# Fitting a Helical Minibinder to N-Acetylglutamate Synthase

This site on N-acetylglutamate synthase is built mainly of β-strands, on which aliphatic and aromatic side chains lie among charged and hydroxyl-bearing ones. A 93-residue minibinder must cover the nonpolar surface with two helices while accommodating the polar groups beside it.

Target sequence: MARSLDGLVLAPVADQAPGQVGTRTRFTYHEKDGEIWAEYTGGDVVRGHLVGTREGDRLDFRYVQLKEDGTTSSGHCVSTVVELPDGRVRLEESWEWESQAGSGTSVVEQVTAHEH

Starting binder: NNESEASIAELEQYIRDLYELYQLARRLMAARNRQQQQGGGQGQELEDLPFDFDDELYTEQDLAELEQFRQVLRALRRQLRRMRRRAAARAQQ

Structure prediction before any mutation:
Amino acid sequence: MARSLDGLVLAPVADQAPGQVGTRTRFTYHEKDGEIWAEYTGGDVVRGHLVGTREGDRLDFRYVQLKEDGTTSSGHCVSTVVELPDGRVRLEESWEWESQAGSGTSVVEQVTAHEH
Amino acid sequence: NNESEASIAELEQYIRDLYELYQLARRLMAARNRQQQQGGGQGQELEDLPFDFDDELYTEQDLAELEQFRQVLRALRRQLRRMRRRAAARAQQ
Repeated sequence: MARSLDGLVLAPVADQAPGQVGTRTRFTYHEKDGEIWAEYTGGDVVRGHLVGTREGDRLDFRYVQLKEDGTTSSGHCVSTVVELPDGRVRLEESWEWESQAGSGTSVVEQVTAHEH
Repeated sequence: NNESEASIAELEQYIRDLYELYQLARRLMAARNRQQQQGGGQGQELEDLPFDFDDELYTEQDLAELEQFRQVLRALRRQLRRMRRRAAARAQQ
């Protein structure tokens, strides 16, 4: 069985990503029967939501978010699920805004062992 | 069945949370646009004059963003229906 994302918390690895999230943003992922969804908050994001699907190690999802400056943004992302040597999950993301111009890539990684 | 019920309850709450965010986003957009209209309005009494529909308070970009929220909500509702159907099918086996 491919590694489930259900219950995992992920965070961007660097602010280098051209996206709107930063290293203080936390994504809480859910997965059931190839369906994925996640909520995220932190950094400049008051709240973000994503929904999509997983086939193998490929995620395909849409997201919407409200930012602290009162503006919203939305987009589409395709991610590749990667298992790191230490067992943590990494998502390598390719995203595109849908309500404005722009695209980019980003990396988020599971934050581990903070609750045991 | 217990795992399916927990996942369904989580998704139901997730949809409610997104709906509340959508309503907040609508209010913030409308408030911002109303301030700009009042600053550019005519006459001394710039109180809201209105039988204006809510859609007159939104820019085209705002409407596109709200449509994206609605599309995500629709996708989540479809997802919830699929999860409920699968849970019901398992309960009958």

All structures and effects on binding described here are computed, and none has been tested experimentally. Each variant is compared with the parent sequence, the best design up to that point, and mutations always refer to the binder.

## 1. L24→R + Q61→F

L24 in helix 1 rests against target L66, while Q61 in helix 2 grazes target S99. Prediction places this pair far below the parent sequence. No reliable binding geometry emerges. A charge beside the target's leucine is a plausible cause, but the two mutations cannot be separated.

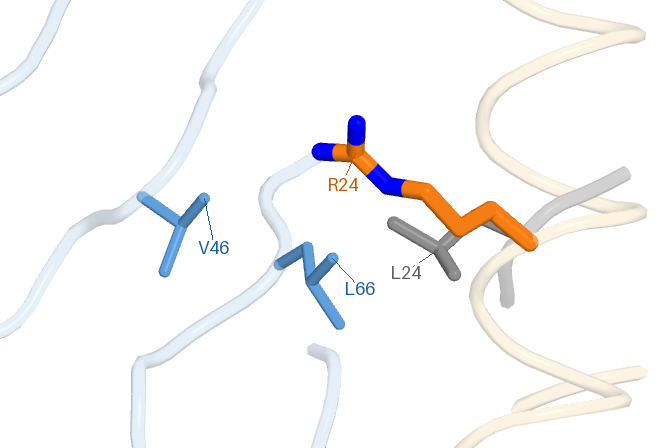
L24→R near target V46 and L66, with the old side chain gray, the new one orange and target residues blue. Here and below, any dashes link polar atoms that lie close in one sampled model; the description keeps to bonds found in a majority of the models.

## 2. D17→T + R82→N

D17 in helix 1 lies near the like-charged target E39, and R82 in helix 2 forms a salt bridge with target E35. Together the mutations produce a large predicted loss in binding, and the complex becomes uncertain. Losing the salt bridge may outweigh any relief of repulsion.

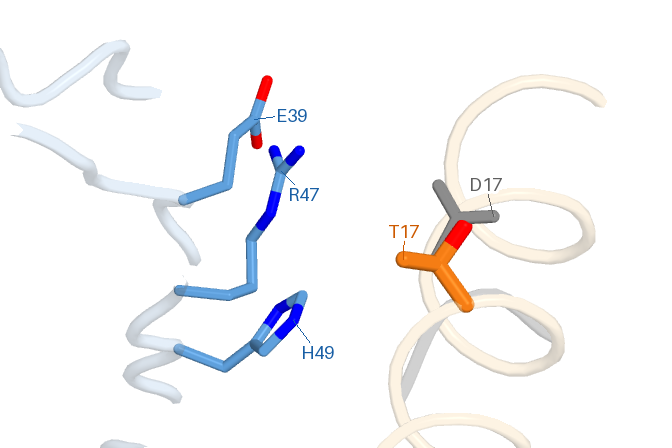
D17→T with target E39, R47 and H49.

## 3. E3→Y + F69→N

E3 in helix 1 brushes target K32, and F69 in helix 2 lies against target V64 and T72. The computed effect is strongly detrimental, with no dependable pose. Asparagine is probably a poor substitute for a nonpolar ring, although E3→Y may contribute.

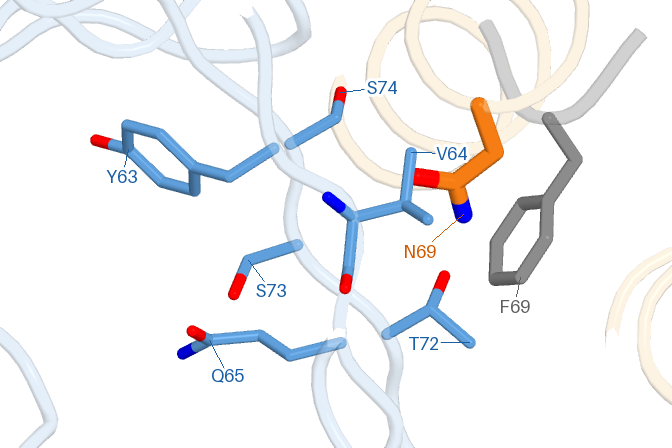
F69→N, superimposed on the parent's pose, with target V64, Q65 and T72.

## 4. S7→A + Y14→S

In helix 1, S7 lightly touches target K32 and W37. Y14 contacts target W37, A38, E39 and H49, hydrogen-bonding to H49 and the backbone of A38 and L50. The variant is expected to bind more avidly and becomes the parent sequence.

S14 hydrogen-bonds to target E39 and H49, while A7 skims W37. In helix 2, L76 gains contact with target W37, although Q68 and Q71 lose hydrogen bonds to target R62, and R86 loses its bridge to target E35. A smaller residue at 14 may let the helices settle better.

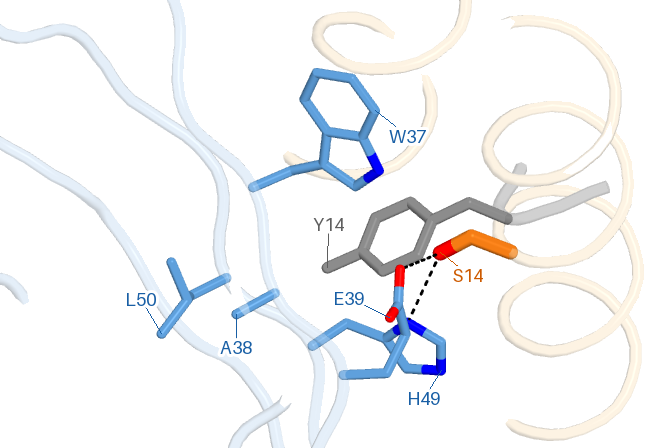
Y14→S among target W37, E39 and H49.

## 5. D17→H + F69→Y

D17 now only grazes target R47 and H49, while F69 still covers target V64 and T72. Predicted affinity comes out far behind the parent sequence, with no settled arrangement. The added hydroxyl may be costly to bury, or the histidine may be responsible.

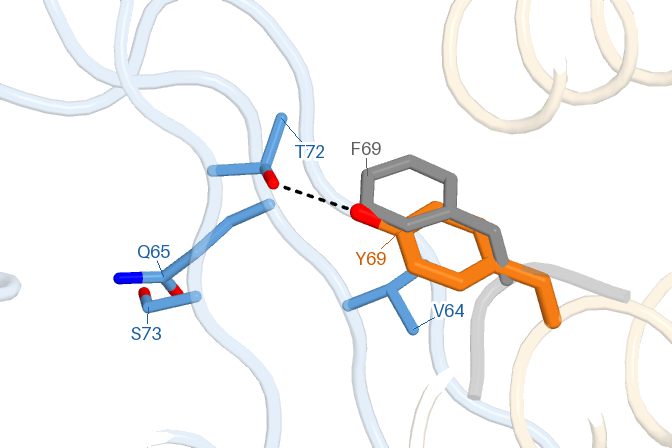
F69→Y beside target V64, Q65 and T72.

## 6. S14→Y

This reversion replaces the serine bonded to target E39 and H49 while retaining A7. Modelling places it below the parent sequence. The binder adopts a different pose, in which Y14 meets target V64, Q65, L66 and T72 and hydrogen-bonds to the R47 backbone. The comparison isolates a preference for serine in this background, perhaps because the ring fits poorly at its former site.

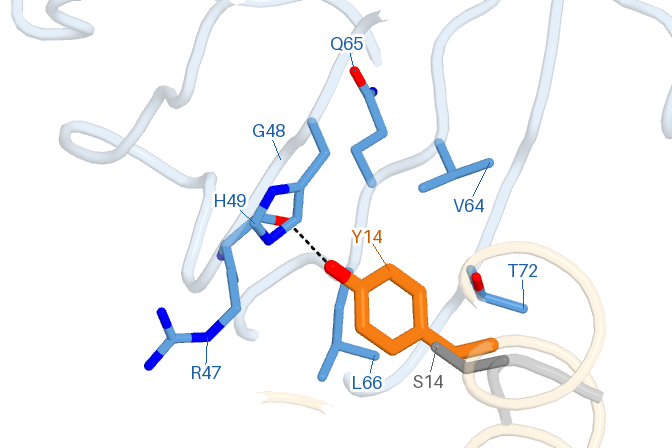
S14→Y, with the parent superimposed on the new pose, near target R47, V64, L66 and T72.

## 7. F69→E

The ring lying on target V64 and T72 is exchanged for a carboxylate. This produces a large predicted loss, and the binder cannot be placed with confidence. Here position 69 alone is responsible, probably because glutamate gives up nonpolar contact and is costly to strip of water.

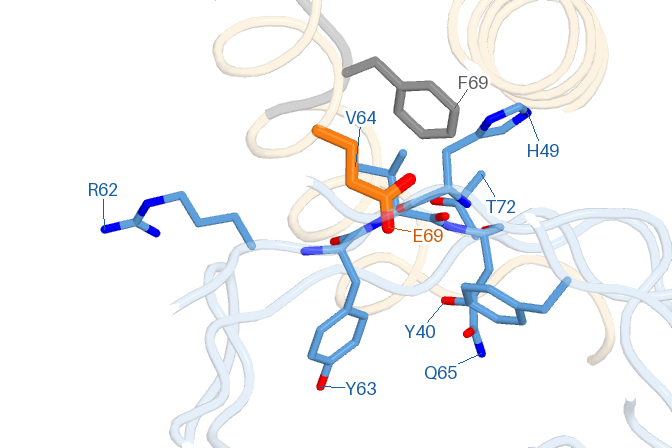
F69→E, superimposed on the parent's pose, near target R62, V64 and T72.

## 8. Q68→Y + F69→M

Q68 contacts target V64, S74 and E98, next to F69 on target V64 and T72. The modelled effect is severely detrimental and leaves the geometry unresolved. Flexible methionine may not reproduce a flat ring's packing, which would fit the other substitutions at 69, but the bulk added at 68 could also matter.

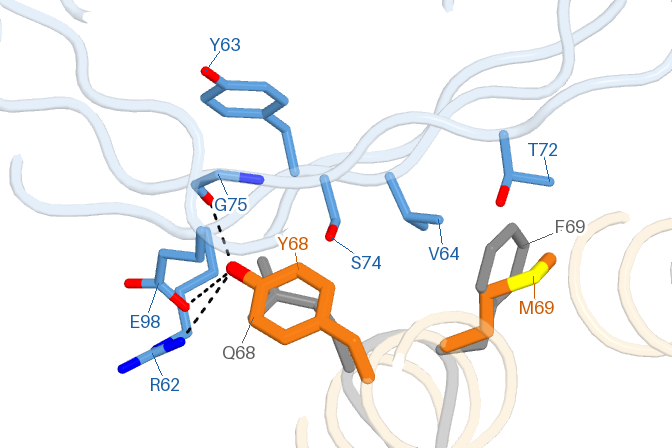
Q68→Y + F69→M with target V64, T72, S74 and E98.

## 9. E65→L

E65 in helix 2 hydrogen-bonds to target T72, S74 and S99 and touches S73. With leucine there, the binder is expected to bind far less avidly. No trustworthy pose results. Leucine cannot accept hydrogen bonds, so it probably leaves this hydroxyl-rich patch without a partner.

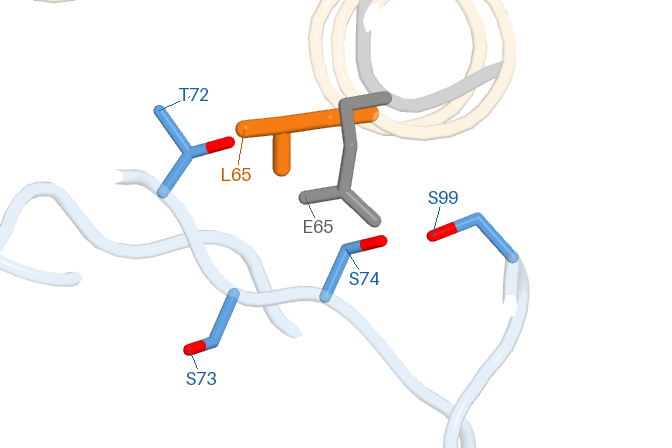
E65→L, superimposed on the parent's pose, with target T72, S73, S74 and S99.

## 10. S14→W

Tryptophan replaces the serine that bonds to target E39 and H49. Computed affinity falls far behind the parent sequence, and no convincing complex forms. Taken with the tyrosine result, this suggests that a small polar group suits the position better than a large ring.

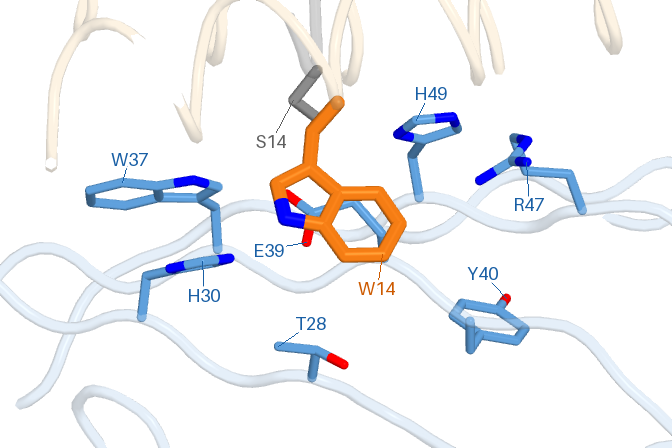
S14→W, superimposed on the parent's pose, among target W37, E39 and H49.

## 11. E10→W + L11→Y

In helix 1, E10 hydrogen-bonds to target H30 and L11 leans on target W37. Prediction puts the pair far below the parent sequence, without a dependable geometry. Two larger aromatics may crowd this surface, though neither is tested alone.

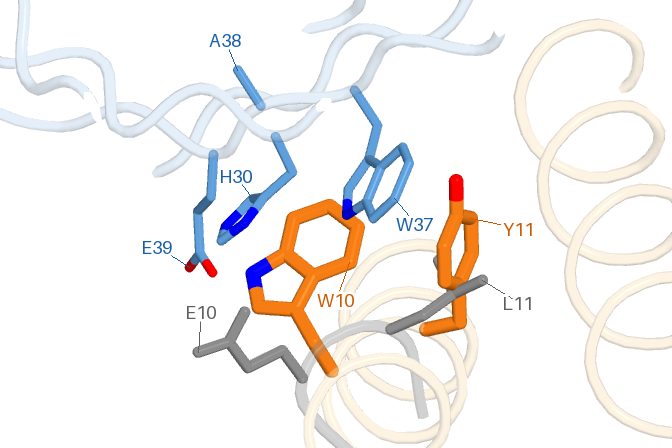
E10→W + L11→Y near target H30 and W37.

## 12. L28→T

L28 in helix 1 sits against target L66. Introducing threonine produces a large predicted loss. T28 makes no lasting contact, and the hydrogen bonds from E10 to target H30 and from S14 to target E39 disappear, although D17 gains a salt bridge to target R47. The shorter side chain apparently cannot reach its nonpolar partner.

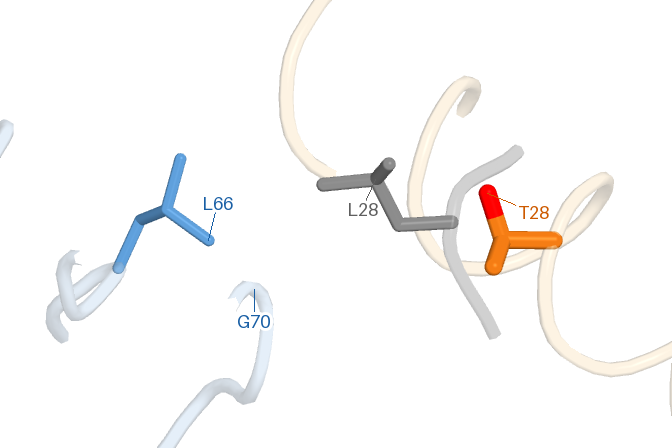
L28→T with target L66 and G70.

## 13. A25→S

A25 in helix 1 makes only glancing contact with target T72. The computed effect of serine is strongly detrimental, and the pose becomes uncertain. So slight a contact does not explain the result, though serine's lower helix propensity may play a part.

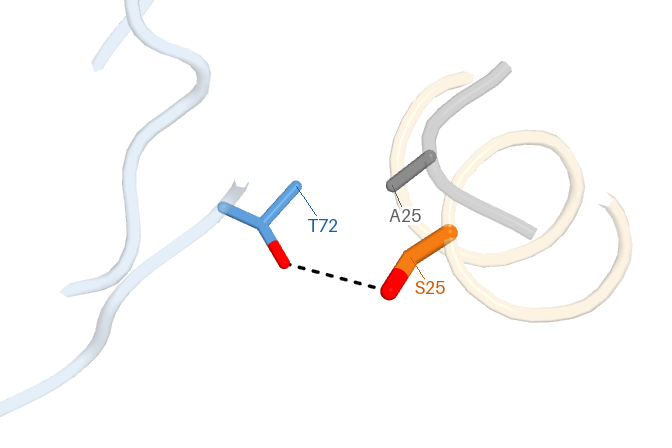
A25→S beside target T72.

## 14. L28→S

Serine replaces the leucine that meets target L66. The variant is predicted to bind less avidly than the parent sequence. S28 has no steady partner, and hydrogen bonds rearrange on both helices. Both substitutions at 28 suggest a need for nonpolar reach, but the contacts do not explain why serine costs less than threonine.

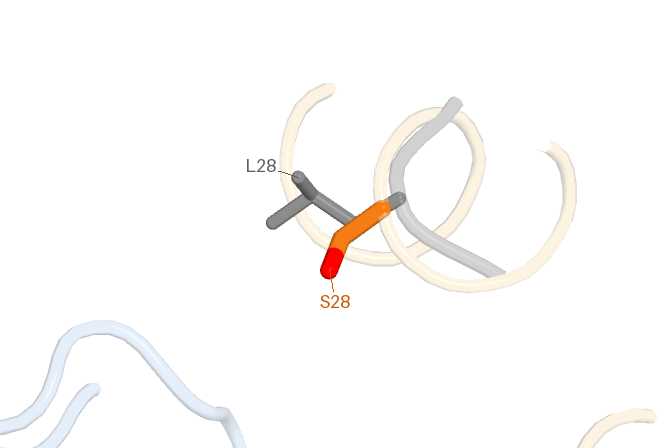
L28→S, with the parent superimposed on the new pose and no target residue close enough to draw.

## 15. A64→Q

A64 in helix 2 has no persistent contact with the target. The predicted affinity of the glutamine variant comes out far ahead, and it becomes the parent sequence.

Q64 makes no steady contact either. However, F69 now also touches target Q65, and Q79 hydrogen-bonds to the backbone of target I36 and G52. The benefit seems indirect, perhaps through an adjustment in how helix 2 sits.

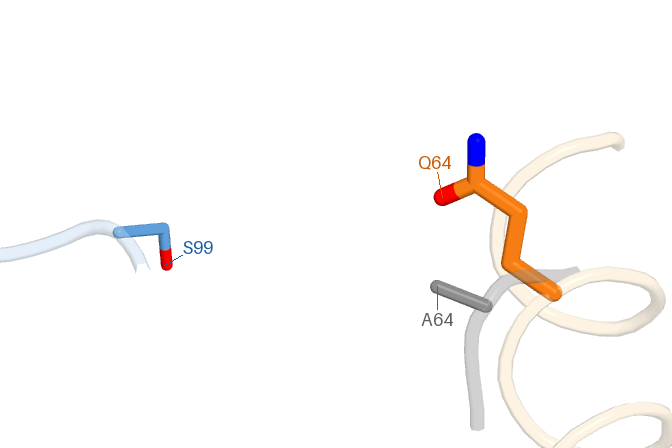
A64→Q with target S99.

## 16. E20→Q

E20 in helix 1 just reaches target R47. Modelling places the amide far below the parent sequence. Q20 has no stable contact, and the hydrogen bonds from E10 to target H30 and from Q79 to target I36 are lost. The acid may supply a longer-range attraction to the arginine that its slight contact understates.

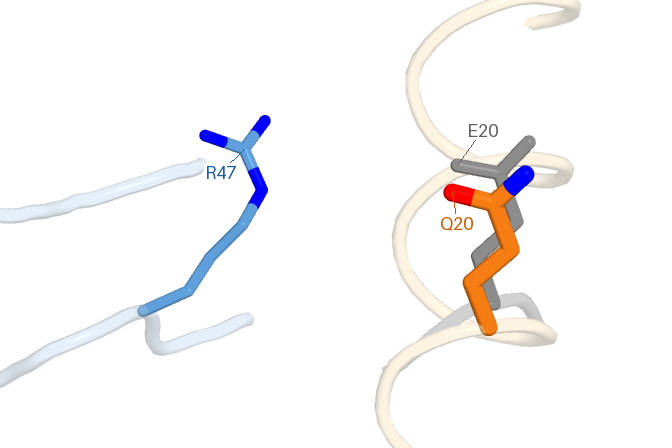
E20→Q near target R47.

## 17. S4→D

S4, near the start of helix 1, brushes target K32. Aspartate produces a predicted gain in binding and is carried forward. D4 forms a salt bridge with that lysine, an attraction that apparently outweighs the nearby like charge of target D33.

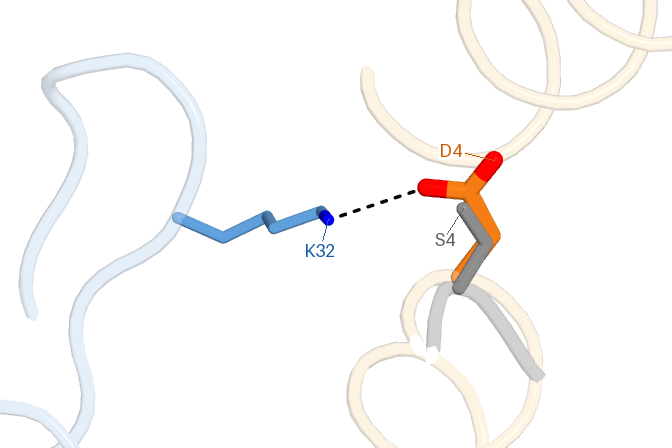
S4→D beside target K32.

## 18. E10→T

E10 touches and hydrogen-bonds to target H30 but lies near the acidic target D6. The computed effect of threonine is about neutral, so the parent sequence is retained. T10 rests against target H30 and W37. Added packing and reduced repulsion may offset the lost hydrogen bond.

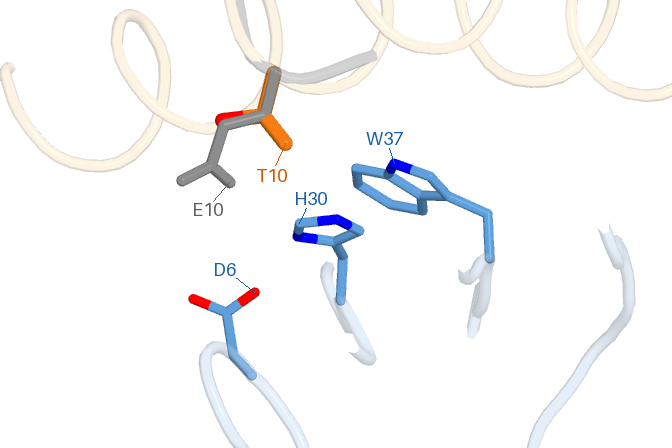
E10→T with target D6, H30 and W37.

## What the target asks of a binder

The best design carries S4→D + S7→A + Y14→S + A64→Q and is predicted to bind far better than the starting binder.

Final sequence: NNEDEAAIAELEQSIRDLYELYQLARRLMAARNRQQQQGGGQGQELEDLPFDFDDELYTEQDLQELEQFRQVLRALRRQLRRMRRRAAARAQQ

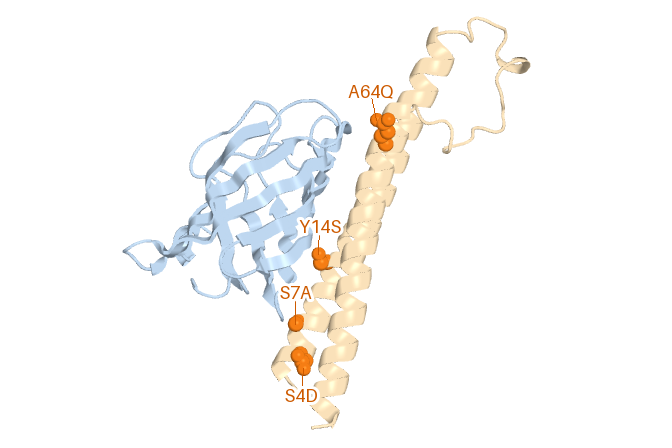
The final complex, with the target pale blue, the binder pale orange and side chains that differ from the start as orange spheres.

The predictions favor a nonpolar face spanning both helices. Binder L21, L24 and L28 gather around target L66; binder L11, L76 and M83 cover target W37; and binder F69 and V72 meet target V64. Single mutations support leucine at 28 and phenylalanine at 69, while the other assignments rest mainly on modelled contacts.

Around this face, the models favor matched polar groups: a small hydrogen-bonding residue at 14 for target E39 and H49, glutamate at 65 for the patch around target T72, and acids at 4 and 20 near target K32 and R47. Binder Q79 reaches the target backbone, and binder R82, R86 and R90 pair with the acidic patch of target D33 and E35. Glutamine at 64 and alanine at 25 are preferred despite little direct contact, while position 10 accepts glutamate or threonine.

The predictions argue against large aromatics at 14, short polar residues at 28, a carboxylate at 69, and the neutral replacements tried for the glutamates at 20 and 65.